# An antibody Fv against a DUF1659 domain

A glutamine near the start of a helix offers a hydrogen-bonding partner on a surface otherwise rich in alanine, serine and leucine. This helix belongs to the target, a DUF1659 domain-containing protein from Bacillaceae.

Target sequence: MAYLANTRLSLTFITGYNEEGEPIFKVKSFNNIEPSTENEQLFSTAAALASLQKYDVEKIERSNTYELVN

Starting antibody Fv: VH: EVQLQESGPSLVKPSQTLSLTCSVTGVPIRSSLSNWIRKFPGNKFEYMGYILYNGNTLYNPSLKSRISFTRDTSKNQFYLKLNSVTTEDTATYYCAIDYGSIWGAGTTVTVSS VL: DVVMTQSPVSLPVSLGDQASISCRSSQSFNSDILLLLLHWFLQKPGQSPKLLIYKASELASGVPDRFSGSGSGTDFTFKISRVEAEDLGVYFCFQMAFVPYTFGGGTKLEIK

Co-folded model of the target and the binder:
């Protein structure tokens, strides 16, 4: 048996480029997301958070942690 | 300086499609959250939805399949299409960027026979 | 939909008074990230809305420090420490924490 115990939201931003022209990334992660939150709601929350700052968004990710029980 | 301007018809007949354009200067829409919002008579705002930096859209469920957003990043414009309008769609329509940091001037649309 | 209930609906004041506006949410902003998604706007007569406070408590660029915001959970407050004639209009709270995003019903600030 497994139940969804924890959800993490991660936003990856492009903060600049190195000398080789490769993007430099910064990840902002938020733990303590209600695990029952639907993907559409969570993406909408992430979009709103991203709008509070000016760096381009590379990606938005959800990470789920399941606890295994007998 | 960031500026937004709505354009489109001021009068639309019931059952027709409302089409609006938001023209943006001073910030690329490919880097922004692009919003449509309307204000009904009586000071009631309704958030209609967004088109995101990657082209993904979110619509208010109350507008369901009647609404669609598109954009042209080369013209730095984003668009609203609202199908099958009724008199209840009479409102002032605004475009806004991000969390509402900058709004357009608004365009009043009347739906009437 | 999450309902944002503003009070009072109309707020008559004299110039120089303190003004206080309440916005109550039907759903709790029960995390640090949700609190970042409550904003306050002013719509002056004949104008489009203008952002005053974002992230519940932060002044938007160019906004005088006589404006302030606070709150958590379900209860949010907007204050003007000393009302000026240019402050009249309708004040709205706006939440982007819950889909669909919703506005409060507005508070009309009137100079008596």
């Amino acid at each position: 048996m497994a139940y969804l115990a924890n959800t993490r939201l991660s936003l990856t931003f492009i903060t600049g480029y190195n000398e080789e022209g490769e993007p430099i990334f910064k990840v902002k992660s938020f733990n303590n997301i209600e695990p029952s939150t639907e993907n559409e709601q969570l993406f909408s929350t992430a979009a709103a958070l991203a709008s509070l700052q000016k760096y381009d968004v590379e990606k938005i990710e959800r990470s789920n942690t399941y606890e295994l029980v007998n | 300086e960031v500026q937004l301007q709505e354009s489109g018809p001021s009068l639309v007949k019931p059952s027709q499609t409302l089409s609006l354009t938001c023209s943006v200067t001073g910030v690329p829409i490919r880097s922004s959250l692009s919003n449509w919002i309307r204000k009904f008579p009586g000071n009631k705002f309704e958030y209609m939805g967004y088109i995101l930096y990657n082209g993904n859209t979110l619509y208010n469920p109350s507008l369901k399949s009647r609404i669609s957003f598109t954009r042209d990043t080369s013209k730095n414009q984003f668009y609203l299409k609202l199908n099958s309008v009724t008199t209840e769609d009479t409102a002032t329509y605004y475009c806004a960027i991000d969390y509402g940091s900058i709004w357009g001037a608004g365009t009043t649309v009347t739906v009437s026979s | 939909d999450v309902v944002m209930t503003q009070s009072p609906v109309s707020l008559p004041v004299s110039l120089g008074d303190q003004a206080s506006i309440s916005c109550r949410s039907s759903q709790s902003f029960n995390s640090d990230i949700l609190l970042l998604l409550l904003h306050w706007f002013l719509q002056k007569p004949g104008q489009s809305p203008k952002l005053l406070i974002y992230k519940a408590s932060e002044l938007a660029s160019g906004v005088p420090d006589r404006f302030s915001g606070s709150g958590s959970g379900t209860d949010f407050t907007f204050k003007i420490s000393r009302v000026e004639a240019e402050d009249l209009g309708v004040y709205f709270c706006f939440q982007m924490a819950f889909v669909p995003y919703t506005f409060g019903g507005g508070t009309k600030l009137e100079i008596k």

None of these binders has been made or assayed, and all structures and binding effects are computed. Residues are numbered sequentially along each chain, not by an antibody scheme. Each trial makes one replacement in the current lead, initially the starting Fv, and is compared with that lead.

## CDR-H3 and CDR-L3 at opposite ends of the helix

What does heavy Y99→F do?

Prediction: Predicted affinity is about the same. Phenylalanine lies against target S51 and L52 just as tyrosine does, which suggests that the hydroxyl adds little.

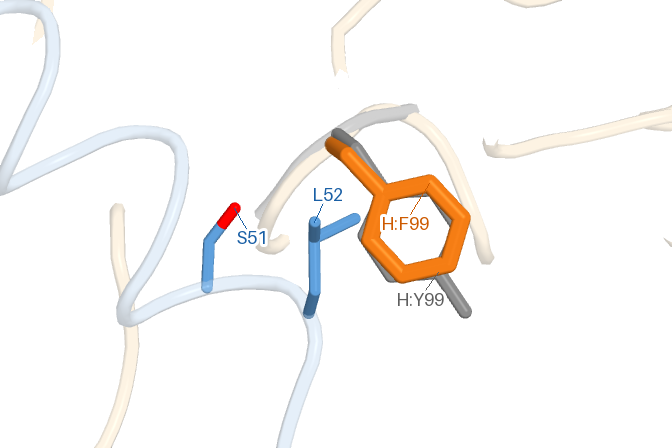
Heavy Y99→F beside target S51 and L52, with the old side chain gray, the new one orange and target residues blue. Here and below, any dashes link polar atoms that lie close in one sampled model; some don't hold up in repeat predictions, and the text doesn't count them.

And heavy Y99→H?

Prediction: Computed affinity hardly moves. The smaller, more polar ring keeps the contact with target L52 and trades packing on S51 for a hydrogen bond to its backbone. The exchange appears even, and heavy Y99 stays.

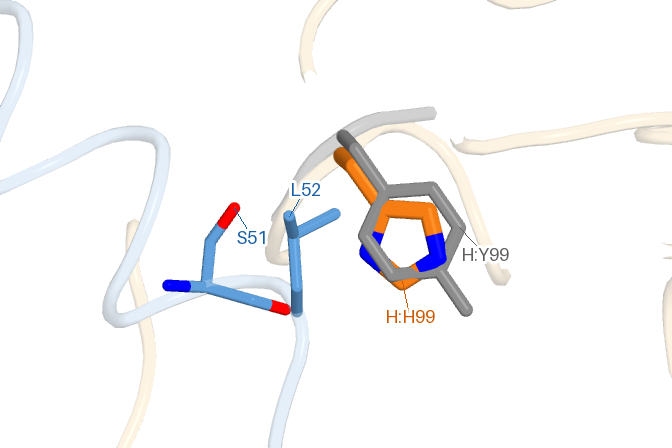
Heavy Y99→H with target S51 and L52.

How does light V99→I fare?

Prediction: Predicted affinity increases, and this design becomes the current lead. Isoleucine retains valine's packing and backbone hydrogen bond with target Q41, and also reaches E40. Its extra carbon probably covers more of the helix's first turn without disturbing the loop.

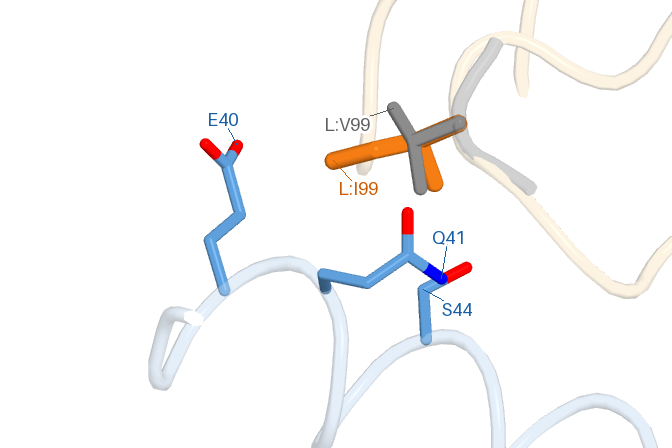
Light V99→I with target E40, Q41 and S44.

## CDR-H2 beyond the helix

What follows from heavy Y53→K?

Prediction: The replacement is computed to be neutral and is not kept. Tyrosine rests on target V57, whereas the flexible, charged lysine finds no lasting partner. Elsewhere, light N30 gains contacts with target N31 and I33, light I33 shifts from target L49 to T45, and heavy L52 leaves target A47. These changes may offset one another.

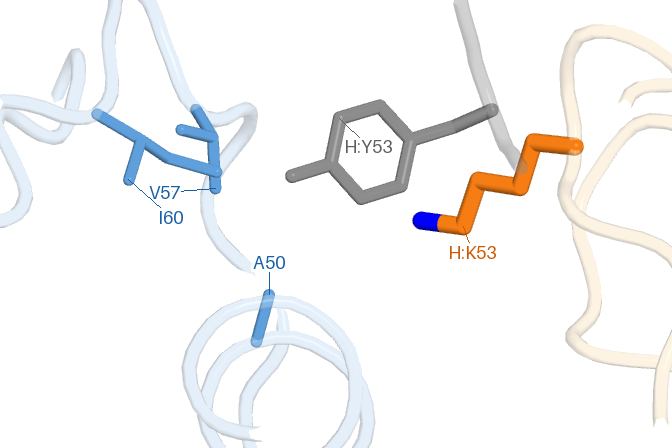
Heavy Y53→K with target A50, V57 and I60.

Does heavy Y53→F make a difference?

Prediction: Predicted affinity stays level. Phenylalanine preserves the contact with target V57, but since lysine does as well without it, that contact seems to matter little. Heavy Y53 remains.

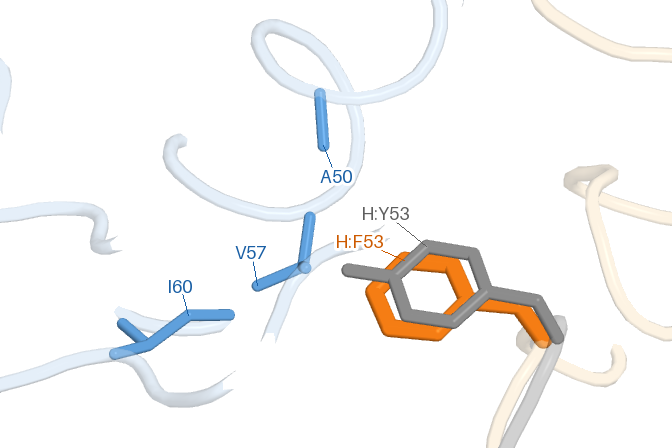
Heavy Y53→F with target A50, V57 and I60.

## The helix face and its flanks

What happens with light Y101→W?

Prediction: Predicted affinity is higher, and tryptophan is carried forward. Tyrosine hydrogen-bonds to target S44, including its backbone, while tryptophan instead packs against S44 and A48. These small side chains leave room for a broad ring, whose coverage plausibly outweighs the lost hydrogen bonds.

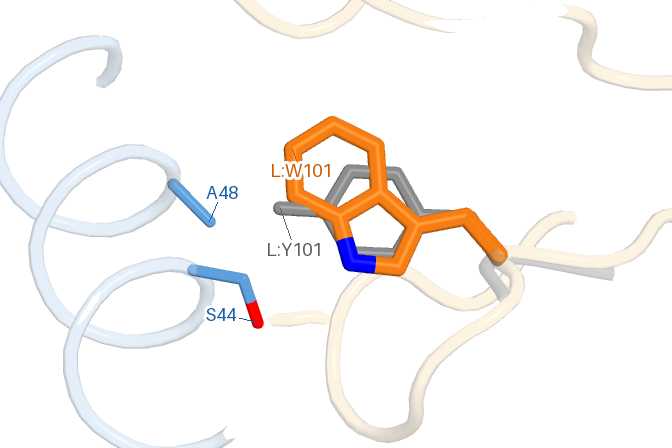
Light Y101→W with target S44 and A48.

What is the effect of heavy D98→P, in CDR-H3?

Prediction: Predicted affinity decreases sharply, so aspartate stays. Both residues touch target S51. Meanwhile, heavy L33 gains target A47, and light W101 switches from packing on target S44 to a hydrogen bond with it. These shifts do not explain so large a drop. Proline restricts the backbone and lacks an amide hydrogen, so it may strain the loop.

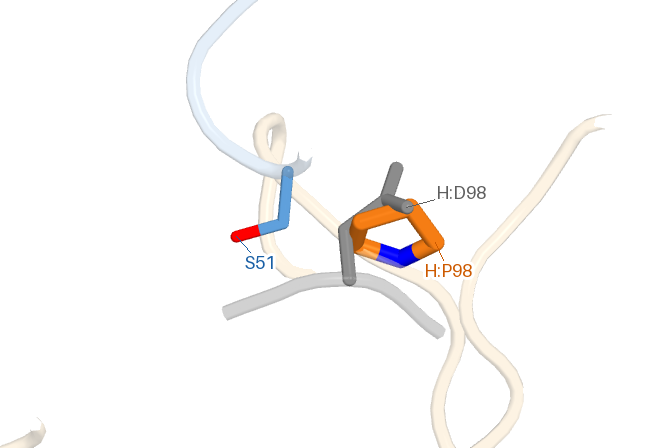
Heavy D98→P with target S51.

How does light L37→W, in CDR-L1, turn out?

Prediction: It is computed to be strongly unfavorable and is discarded. Leucine sits against target A48 and L49, but with tryptophan the complex cannot be modelled reliably, leaving no new contacts to interpret. The likely cause is too much bulk for a snug site.

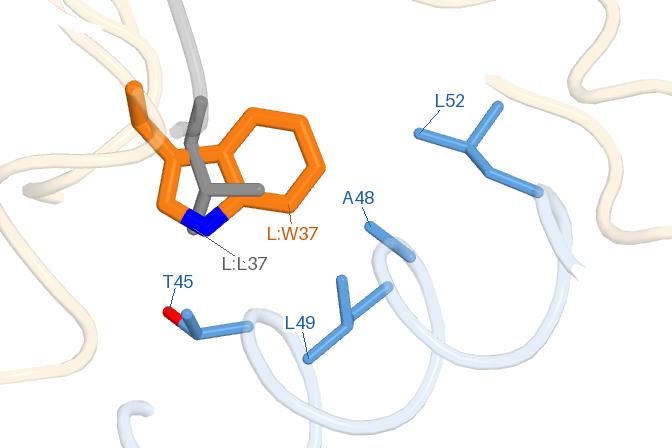
Light L37→W with target T45, A48, L49 and L52.

What about heavy L52→Y, in CDR-H2?

Prediction: Predicted affinity increases, giving a new current lead. Tyrosine meets the same target residues as leucine, F43 and A47, and its ring may fit better beside the phenylalanine.

The surroundings also adjust, and may share in the gain. Heavy Y50 picks up target S44, heavy Y53 leaves target V57 for a hydrogen bond to the S51 backbone, and light L36 reaches target F30. Heavy S31 loses its hydrogen bond to target D56, and light I33 loses target L49.

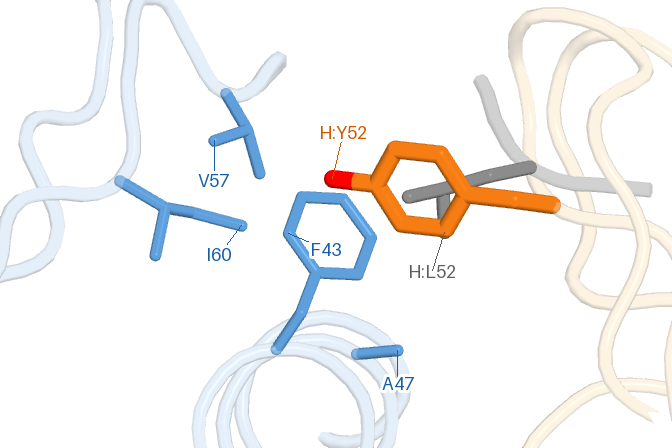
Heavy L52→Y with target F43, A47, V57 and I60.

## The light-chain loops

Does light A60→E, in CDR-L2, matter?

Prediction: Computed affinity is essentially unchanged, and alanine stays. Neither residue makes sustained contact with the target, so the added charge presumably faces solvent.

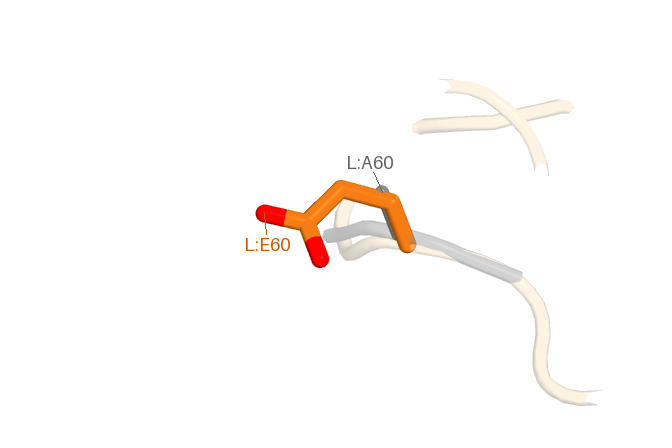
Light A60→E, with no target residue near enough to draw.

What comes of light A97→N, in CDR-L3?

Prediction: It is computed to be roughly neutral and is not adopted. Alanine makes backbone hydrogen bonds with target Q41 and T45, and asparagine keeps only the one with T45. Its polar side chain finds no evident partner on the target.

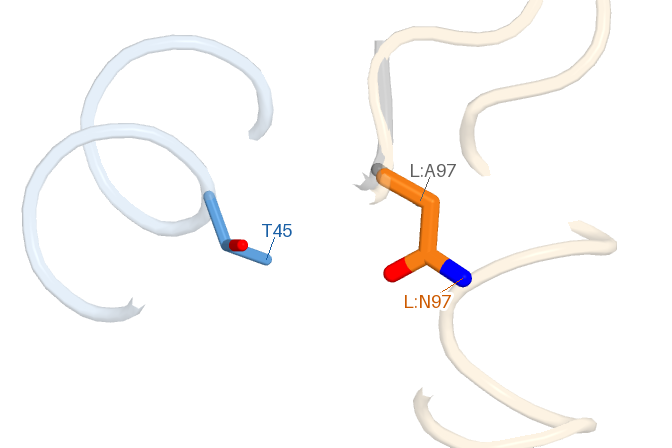
Light A97→N with target T45.

How does light K55→R, in CDR-L2, compare?

Prediction: Predicted affinity is similar, so lysine remains. Both side chains lean on target L52, probably through their aliphatic stems, and leucine offers arginine's charged tip no bonding partner.

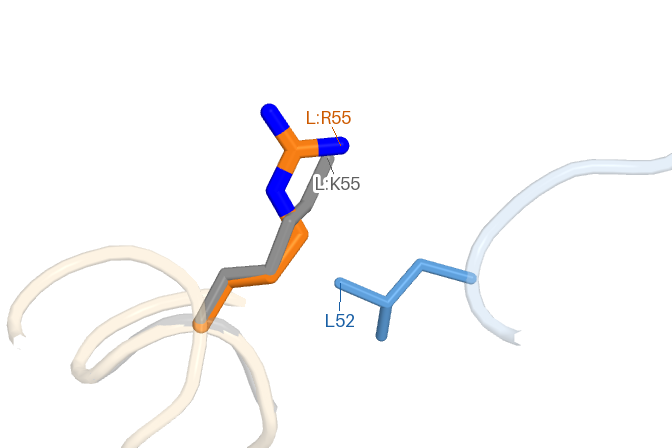
Light K55→R with target L52.

What does light N30→S do in CDR-L1?

Prediction: There is no clear change in predicted affinity, and asparagine stays. The shorter serine gives up the hydrogen bond to the backbone of target N31. Light I33 also moves from target T45 to L49, and light L37 loses target L52. The hydrogen bond appears dispensable.

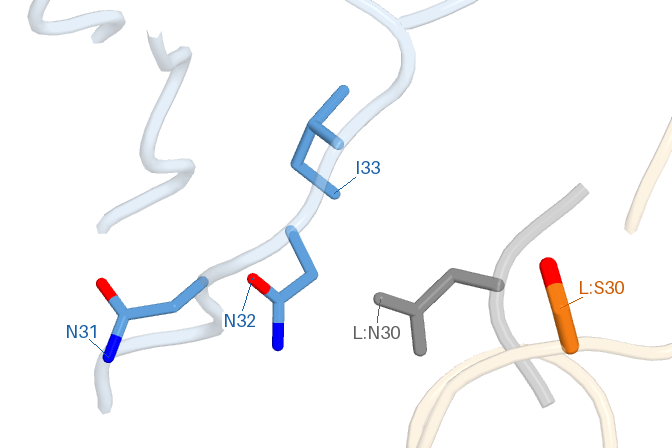
Light N30→S with target N31, N32 and I33.

And light F98→Y, in CDR-L3?

Prediction: Computed affinity holds steady. Phenylalanine only grazes target Q41, while tyrosine settles against it. The added contact seems too minor to register, and the lead is unchanged.

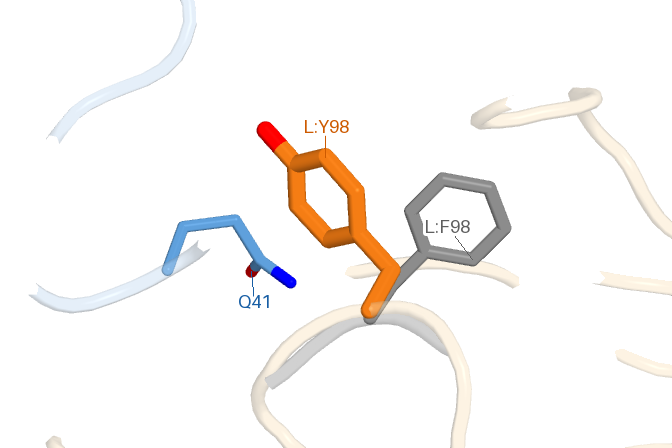
Light F98→Y with target Q41.

What results from light L36→M, in CDR-L1?

Prediction: The replacement is computed to be neutral, so leucine is retained. Methionine keeps the contacts with target F30 and L49 and extends to L52. Its greater flexibility may cancel the benefit of that reach.

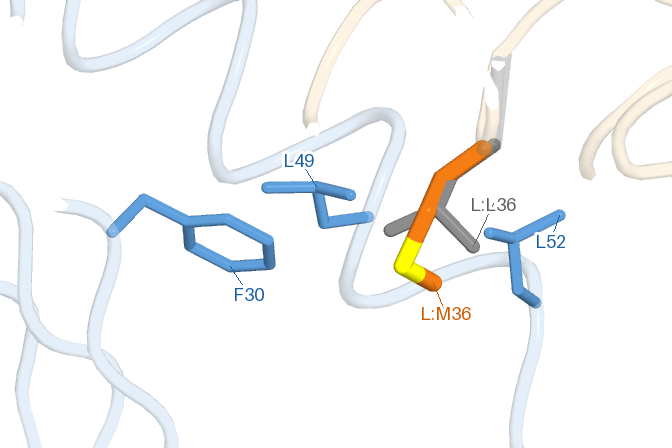
Light L36→M with target F30, L49 and L52.

## CDR-H3 at the end of the helix

What does heavy Y99→F do now that the lead carries other replacements?

Prediction: Predicted affinity is again about the same. Either ring lies against target S51 and L52, so the hydroxyl still looks optional, and tyrosine stays.

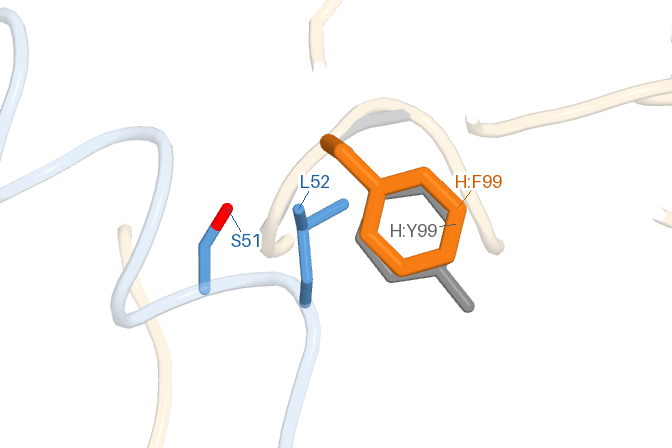
Heavy Y99→F with target S51 and L52.

## What the target wants

The best design overall combines heavy L52→Y with light V99→I / Y101→W. Its predicted affinity is much higher than that of the starting Fv, and its interface is modelled with confidence.

Final sequence: VH: EVQLQESGPSLVKPSQTLSLTCSVTGVPIRSSLSNWIRKFPGNKFEYMGYIYYNGNTLYNPSLKSRISFTRDTSKNQFYLKLNSVTTEDTATYYCAIDYGSIWGAGTTVTVSS VL: DVVMTQSPVSLPVSLGDQASISCRSSQSFNSDILLLLLHWFLQKPGQSPKLLIYKASELASGVPDRFSGSGSGTDFTFKISRVEAEDLGVYFCFQMAFIPWTFGGGTKLEIK

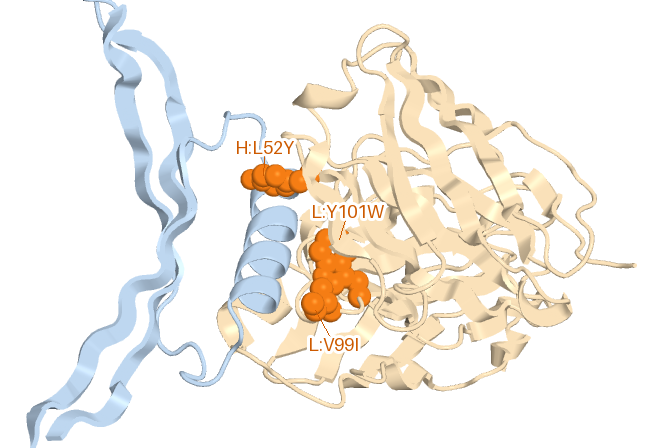
The final complex, with the target pale blue, the binder pale orange and side chains that differ from the start as orange spheres.

The predictions favor close, largely nonpolar coverage of the target helix from Q41 to L52. The preferred side chains are isoleucine at light 99 against target Q41, tryptophan at light 101 over target S44 and A48, and tyrosine at heavy 52 beside target F43 and A47. The backbones of light 97 and 99 supply hydrogen bonds near the start of the helix, while light L36 and L37 cover the hydrophobic patch around target L49.

Other positions are more forgiving in the models. Heavy 99 accepts tyrosine, phenylalanine or histidine against target L52, and the replacements tried at heavy 53 and light 30, 36, 55, 60, 97 and 98 make little difference, even when they add a contact.

The predictions argue against tryptophan at light 37, where leucine seems to fill the available space, and against proline at heavy 98. They favor extra bulk only where the helix appears to leave room for it.